# Design review: a minibinder against a Cohnella peptidase-domain protein

The target is a peptidase S24/S26A/S26B/S26C domain-containing protein from Cohnella.

Target sequence: MRDELLKTFLALMNARGEVILPASGLSMYPYILPEDECRFVPIAGRIRPGQIGLFVSAEGVLTSHRFHRAETGNEGERYCLRGDGNFVMDVPVGREQVIGVLSELKRNGKIISERRLARRLWSRWSVRFPKLLSITARASELRARRETAGTAEGGRQDASSNRFLDPSGGQASRRL

Starting binder sequence: QYDPEDYYPLPLEVERKSTGRVRRILLLVHKETGRYRVLDADTGEELDLAEINADPDNEIRPAD

Here is the predicted structure of the unmutated complex.
């Protein structure tokens, strides 16, 4: 049985050439902040390293994370993505699970384009030097602790995705 | 029908290609878990997205 979210969002992308979603969670913190309004567009050719893909995860959750590389294996091409605010890569997904790429976001009434130099540099460096994401993952963890309690209540950041739509309905812990 | 603190609503339309009739639906995606619900926007009736997508006469699109 096919993923109904994937079918639906592919149809929405096809209908208007864009999908606009509010961000939630901290998996792309600080590159994408909660409540940013993110605009995703169709992929021209192939998604490129450093771009942020809108995809349905292996757990069936709609999310957006940074594309790092493609790997070819026995089951075909698999895409490796990771949230800038996560300590680990996502479970690899097939090319067909990626709906579009981030083109811009709106934050506090301002448009922040992925074409801006600072965003292009970070996108390239975060893939080229993945240890830079240790900094953003720690920052995301600190931000998450402040939001869940206003007091220091420890929760560990779940390795699952937490973007526009927080991760799976499994037993994923929350705190964010 | 839903707590807006918990769900992000996406207004959508389902058009029946054979008749042109349009049904307004609301795709609700849970902000924390990523699970979804679909409601008829006019009646609040819970709908099954798999049934909607399985019918080739249906075309889903943004309501805006």
């Amino acid at each position: 049985m096919r993923d109904e979210l994937l079918k639906t969002f592919l149809a929405l992308m096809n209908a208007r050439g864009e999908v606009i979603l509010p961000a939630s969670g901290l998996s792309m913190y600080p590159y994408i902040l909660p409540e940013d309004e993110c605009r995703f567009v169709p992929i021209a050719g192939r998604i490129r390293p450093g771009q942020i893909g809108l995809f349905v995860s292996a757990e069936g959750v709609l999310t957006s994370h940074r594309f790092h590389r493609a790997e070819t294996g026995n089951e075909g091409e698999r895409y490796c993505l990771r949230g800038d605010g996560n300590f680990v890569m996502d479970v690899p997904v097939g090319r067909e699970q990626v709906i579009g790429v981030l083109s811009e976001l709106k934050r506090n009434g301002k448009i922040i384009s992925e074409r801006r130099l600072a965003r292009r540099l970070w996108s390239r460096w975060s893939v080229r030097f993945p240890k830079l994401l240790s900094i953003t993952a720690r920052a995301s963890e600190l931000r998450a602790r402040r939001e869940t309690a206003g007091t220091a209540e420890g929760g560990r950041q779940d390795a699952s995705s937490n973007r526009f739509l927080d991760p799976s309905g499994g037993q994923a812990s929350r705190r964010l | 029908q839903y707590d807006p603190e918990d769900y992000y609503p996406l207004p959508l339309e389902v058009e029946r290609k054979s008749t042109g009739r349009v049904r307004r639906i609301l795709l609700l995606v849970h902000k924390e878990t990523g699970r979804y619900r679909v409601l008829d926007a006019d009646t609040g009736e819970e709908l099954d997205l798999a049934e909607i997508n399985a019918d080739p006469d249906n075309e889903i699109r943004p309501a805006d």

All structures and outcomes here are computed predictions, with no experiment to confirm them.

1. With G34Y, the predicted association of the binder with the target seems to deteriorate. The edit puts a large aromatic ring on the binder's third strand, where glycine has no side chain. Neither version has a reliable placement on the target, so contacts cannot explain the loss. The starting design remains the baseline.

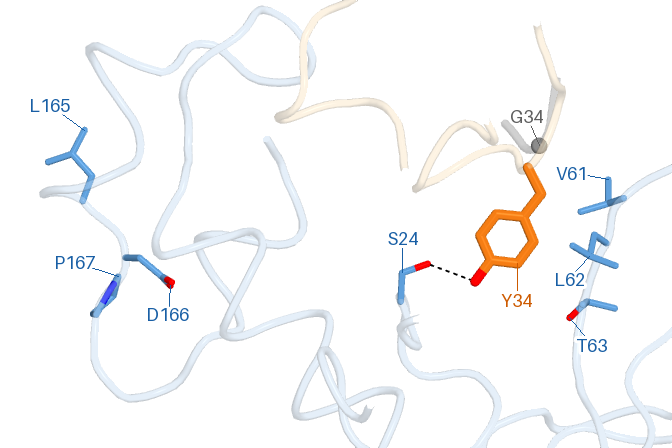
Binder edit G34Y with target S24, V61 and L62; close-ups show the old side chain in gray, the new one in orange and target residues in blue. Throughout, dashed lines are the polar contacts of just the one model drawn; the text counts only contacts that most of the models share.

2. The predicted binding outlook for D64F is likely negative. The binder's last residue, in a loop, trades a negative charge for a hydrophobic ring. The binding position stays uncertain, leaving the cause open, and the edit is dropped.

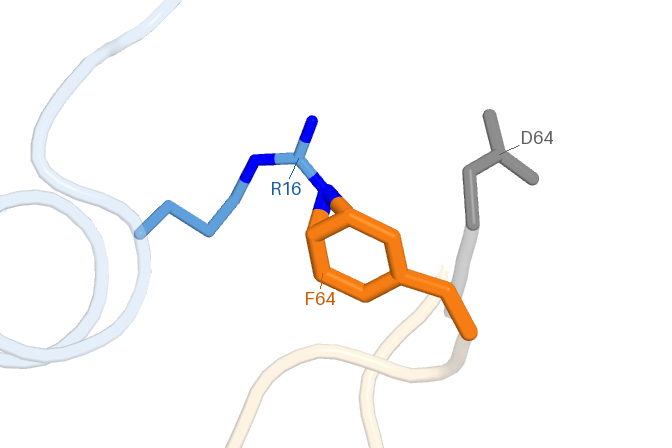
Binder edit D64F, shown with target R16.

3. For L12D, the model expects binding to fall. Aspartate brings a charge to the binder's first strand and generally suits strands less well than leucine. Either could matter, but there is no dependable pose to check against. The binder keeps L12.

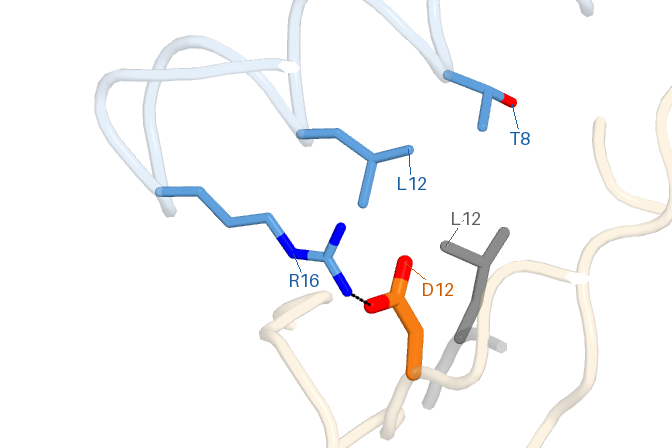
Binder edit L12D with target T8, L12 and R16.

4. When it comes to R35I, predicted binding gets worse. This candidate replaces a long, positively charged side chain on the third strand with a branched hydrophobic one. It still has no settled place on the target, so the decline is unexplained and the baseline stands.

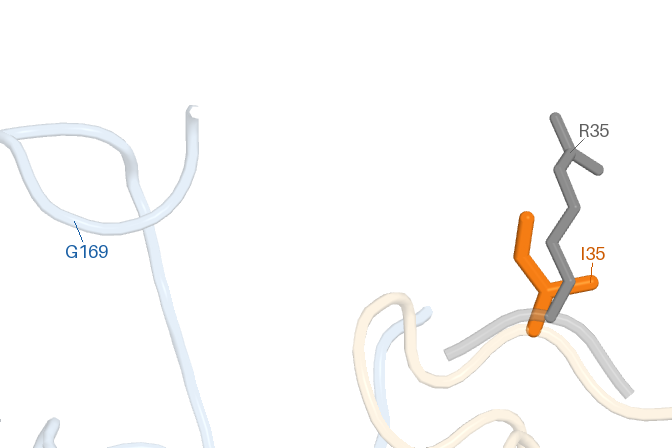
Binder edit R35I, shown with target G169.

5. For the N53H variant, modelled binding probably improves by a large margin. The binder now takes a credible pose. From its helix, H53 hydrogen-bonds to target T8 and the backbone of target E4, and rests against E4 and K7. Histidine offers polar atoms on a flat ring, which plausibly lets it both bond to and cover this stretch of target helix. This candidate becomes the baseline.

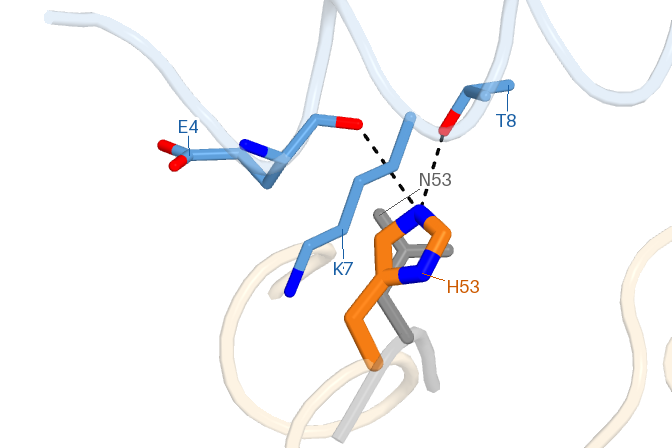
Binder edit N53H with target E4, K7 and T8.

6. With L12M, the computed association seems to weaken. Leucine on the binder's first strand lies against target L12, whereas methionine gives up that contact and only grazes target T8. Binder V29 gains packing with target F9, evidently too little to compensate. A flexible, unbranched chain may fit this spot less well, and the edit is set aside.

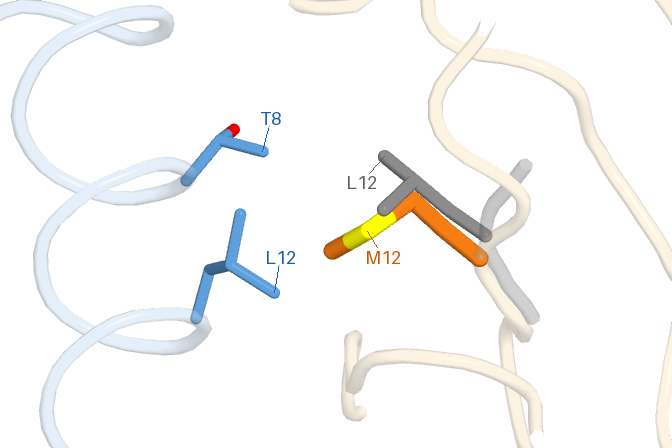
Binder edit L12M with target T8 and L12.

7. V29I has a likely positive outlook for predicted binding. Valine on the second strand hardly reaches target F9, while isoleucine, one carbon larger, settles against target F9 and L165 as the pose shifts. The added bulk probably fills a hydrophobic gap while preserving the branched shape that strands favor. I29 joins H53 in the baseline.

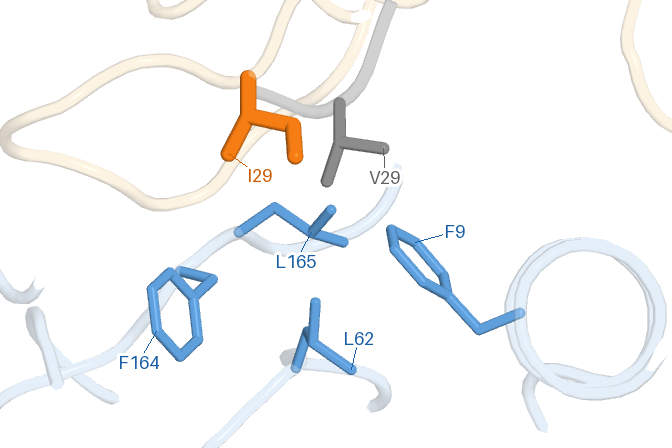
Binder edit V29I with target F9, L62, F164 and L165.

8. For I60A, the model expects binding to fall sharply. Isoleucine on the fourth strand only brushes target T8 and A11, and alanine holds no consistent contact. The pose moves, binder A50 comes against target E4, and binder Y36 loses its hydrogen bond to E4. The penalty exceeds what such light contacts suggest, so I60 may also support the binder's fold or orientation. It is retained.

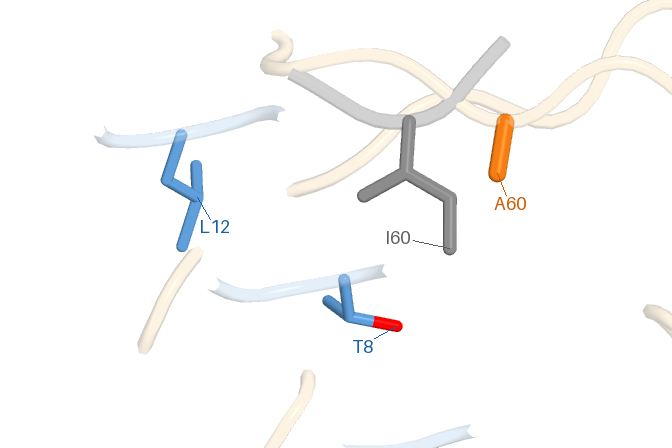
Binder edit I60A with target T8 and L12.

9. As for H53N, predicted binding gets far worse. Returning asparagine to the helix preserves the hydrogen bonds to target T8 and the E4 backbone, but removes the packing against E4 and K7. The pose shifts, and the bond from binder Y36 to target E4 goes too. Hydrogen bonds alone thus appear insufficient at position 53, with the ring's surface the likely difference. H53 stays.

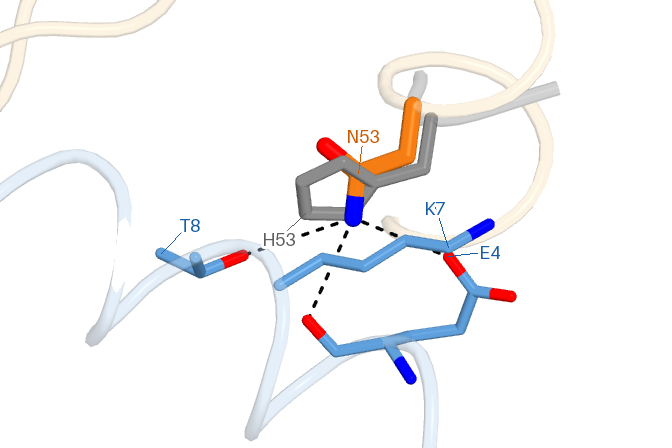
Binder edit H53N with target E4, K7 and T8.

10. For the L12I variant, computed binding probably improves. Isoleucine keeps the first strand's contact with target L12 but branches closer to the backbone. The pose adjusts, bringing binder A50 against target E4 and binder I60 against target A11. This closer fit may account for the gain, which comes even though binder Y36 loses its hydrogen bond to target E4. I12 is carried into the baseline.

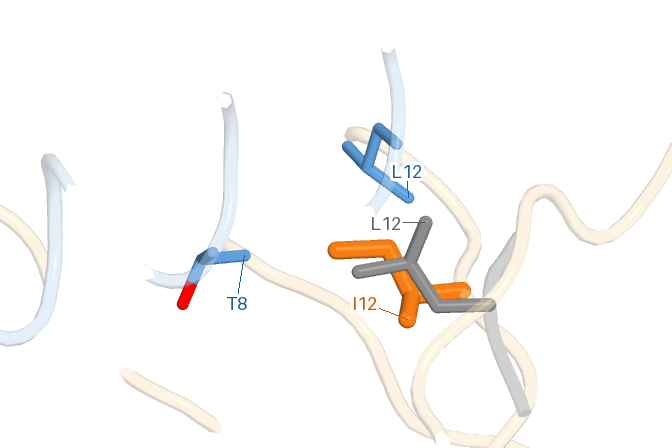
Binder edit L12I with target T8 and L12.

11. With K31R, the predicted association seems to hold. Lysine in this binder loop makes glancing contact with target S24, R163 and D166. Arginine keeps the positive charge and shows a backbone hydrogen bond to S24 instead. That bond brings no evident benefit, and the baseline keeps K31.

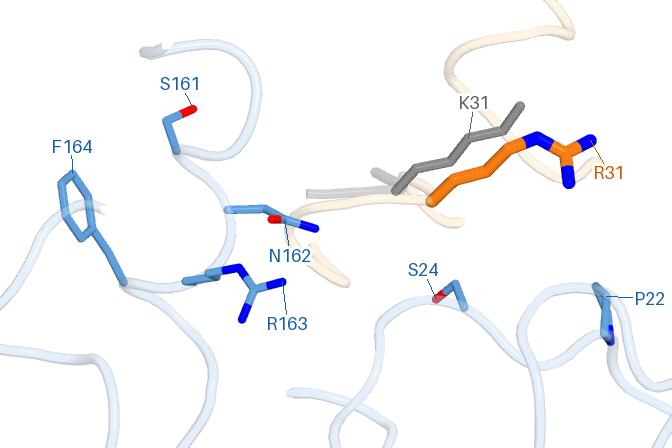
Binder edit K31R with target P22, S24, R163 and F164.

12. The modelled binding outlook for Y8F is likely neutral. Without its hydroxyl, the ring on the first strand still sits against target P22 and also meets target L21. The hydroxyl appears dispensable, but the extra contact earns nothing clear, so the edit is not adopted.

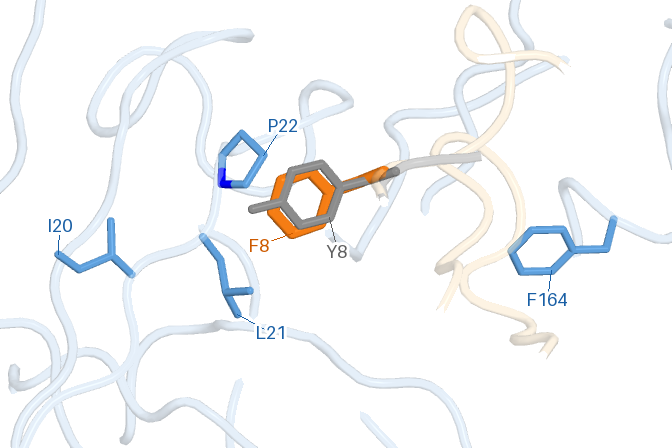
Binder edit Y8F with target I20, L21 and P22.

13. For K31M, the model expects binding to hold. Uncharged methionine gives this loop a backbone hydrogen bond to target S24, just as arginine does. Since lysine, arginine and methionine fare alike, positive charge here probably matters little. The baseline is unchanged.

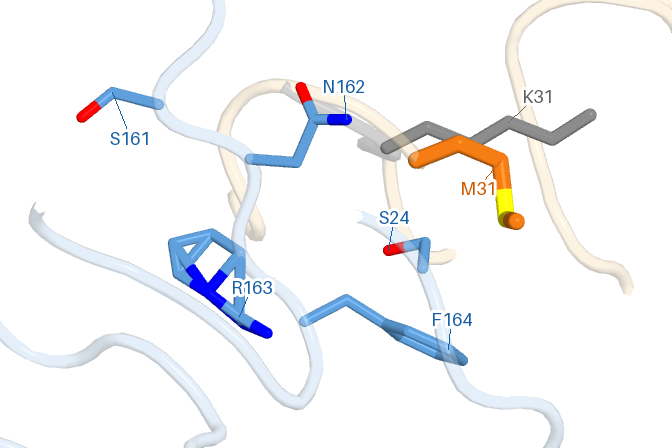
Binder edit K31M with target S24, R163 and F164.

14. When it comes to A50I, predicted binding stays about where it is. Both side chains on the binder's helix contact target E4. Binder Y36 regains its hydrogen bond to E4 and packs against it, while binder R35 comes near the like-charged target R2. These effects may cancel, or each may be small. A50 remains.

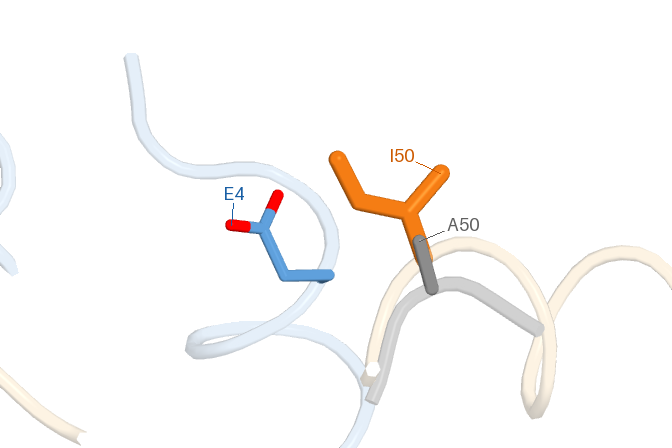
Binder edit A50I, shown with target E4.

15. For the E32K variant, modelled binding probably persists unchanged. Glutamate in this binder loop skims target R163, D166 and R174, while lysine lies against target S160 in a shifted pose. Tolerance of a charge reversal argues against an important salt bridge here. The candidate is not carried forward.

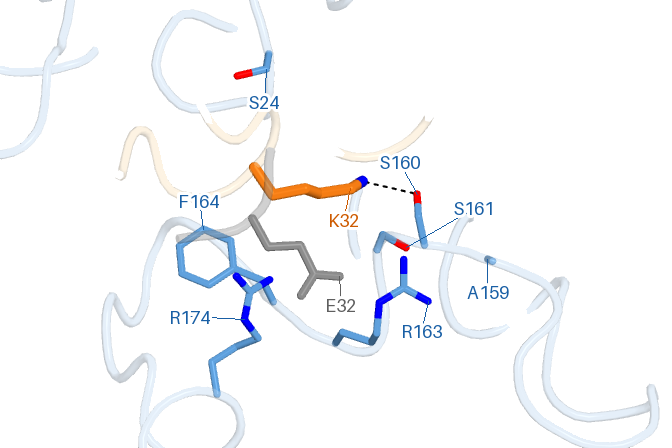
Binder edit E32K with target S160, R163 and R174.

16. With L27V, the predicted association seems to deteriorate. Leucine reaches from the second strand to target L5 and F9, whereas valine makes no lasting contact with the target. Although valine suits strands, it is apparently too short to meet this hydrophobic face. The baseline keeps L27.

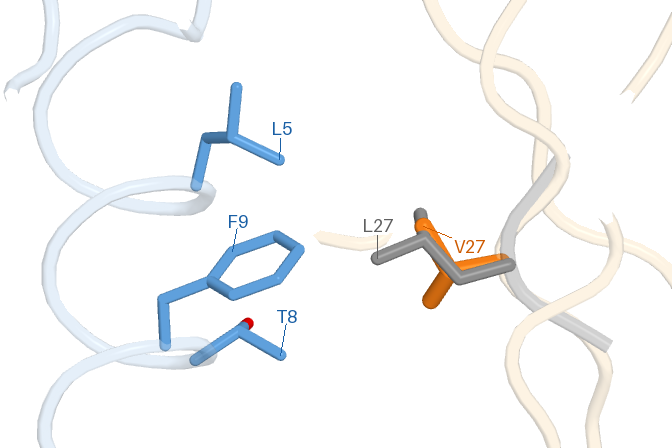
Binder edit L27V with target L5, T8 and F9.

17. T33V has a likely neutral outlook for computed binding. The edit exchanges a hydroxyl for a methyl in a binder loop, and both residues make only marginal contact with target V61. Added hydrophobicity probably achieves little without a closer approach. T33 stays.

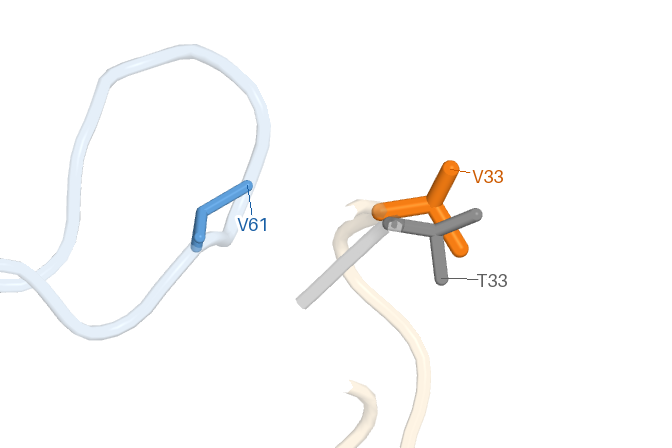
Binder edit T33V with target V61, the old binder laid onto the new pose.

The best design overall is candidate 10, which carries N53H, V29I and L12I. Its predicted binding is far better than that of the starting design, and its interface is modelled with confidence.

Final binder sequence: QYDPEDYYPLPIEVERKSTGRVRRILLLIHKETGRYRVLDADTGEELDLAEIHADPDNEIRPAD

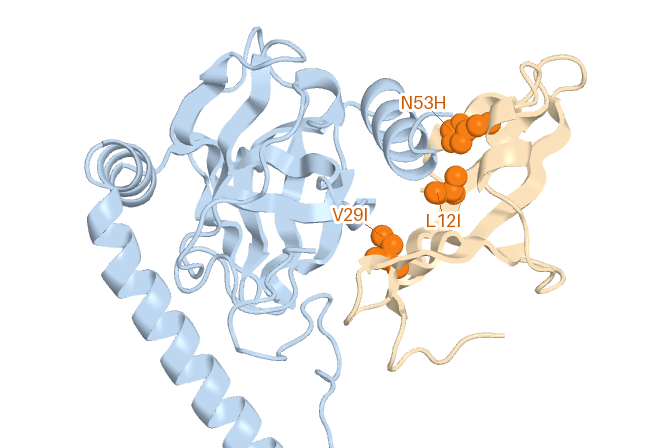
The whole final complex, with the target in pale blue, the binder in pale orange and side chains that differ from the start as orange spheres.

The predictions favor a binder that covers the target's helical face from E4 to R16. At the polar end, they favor histidine at binder position 53, which combines hydrogen bonds with packing against target E4, K7 and T8. Binder L49 and A50 also rest against target E4.

Along the hydrophobic part, the predictions favor branched side chains with enough reach: binder L27 against target L5 and F9, binder I29 against target F9 and, in the final pose, F164, binder I12 against target L12, and binder I60 against target A11. Binder L10, Y36 and P62 extend this surface, though no candidate tests them. At binder position 8, either tyrosine or phenylalanine serves against target P22.

The edits to avoid, as modelled, are a return to asparagine at binder position 53, shortening to valine at 27 or alanine at 60, and methionine or aspartate at 12. The edits tried at 50 and in the binder's loop at 31 to 33 leave predicted binding about level. Across these candidates, close packing on the target helix appears to count for more than an added hydrogen bond at the edge of the interface.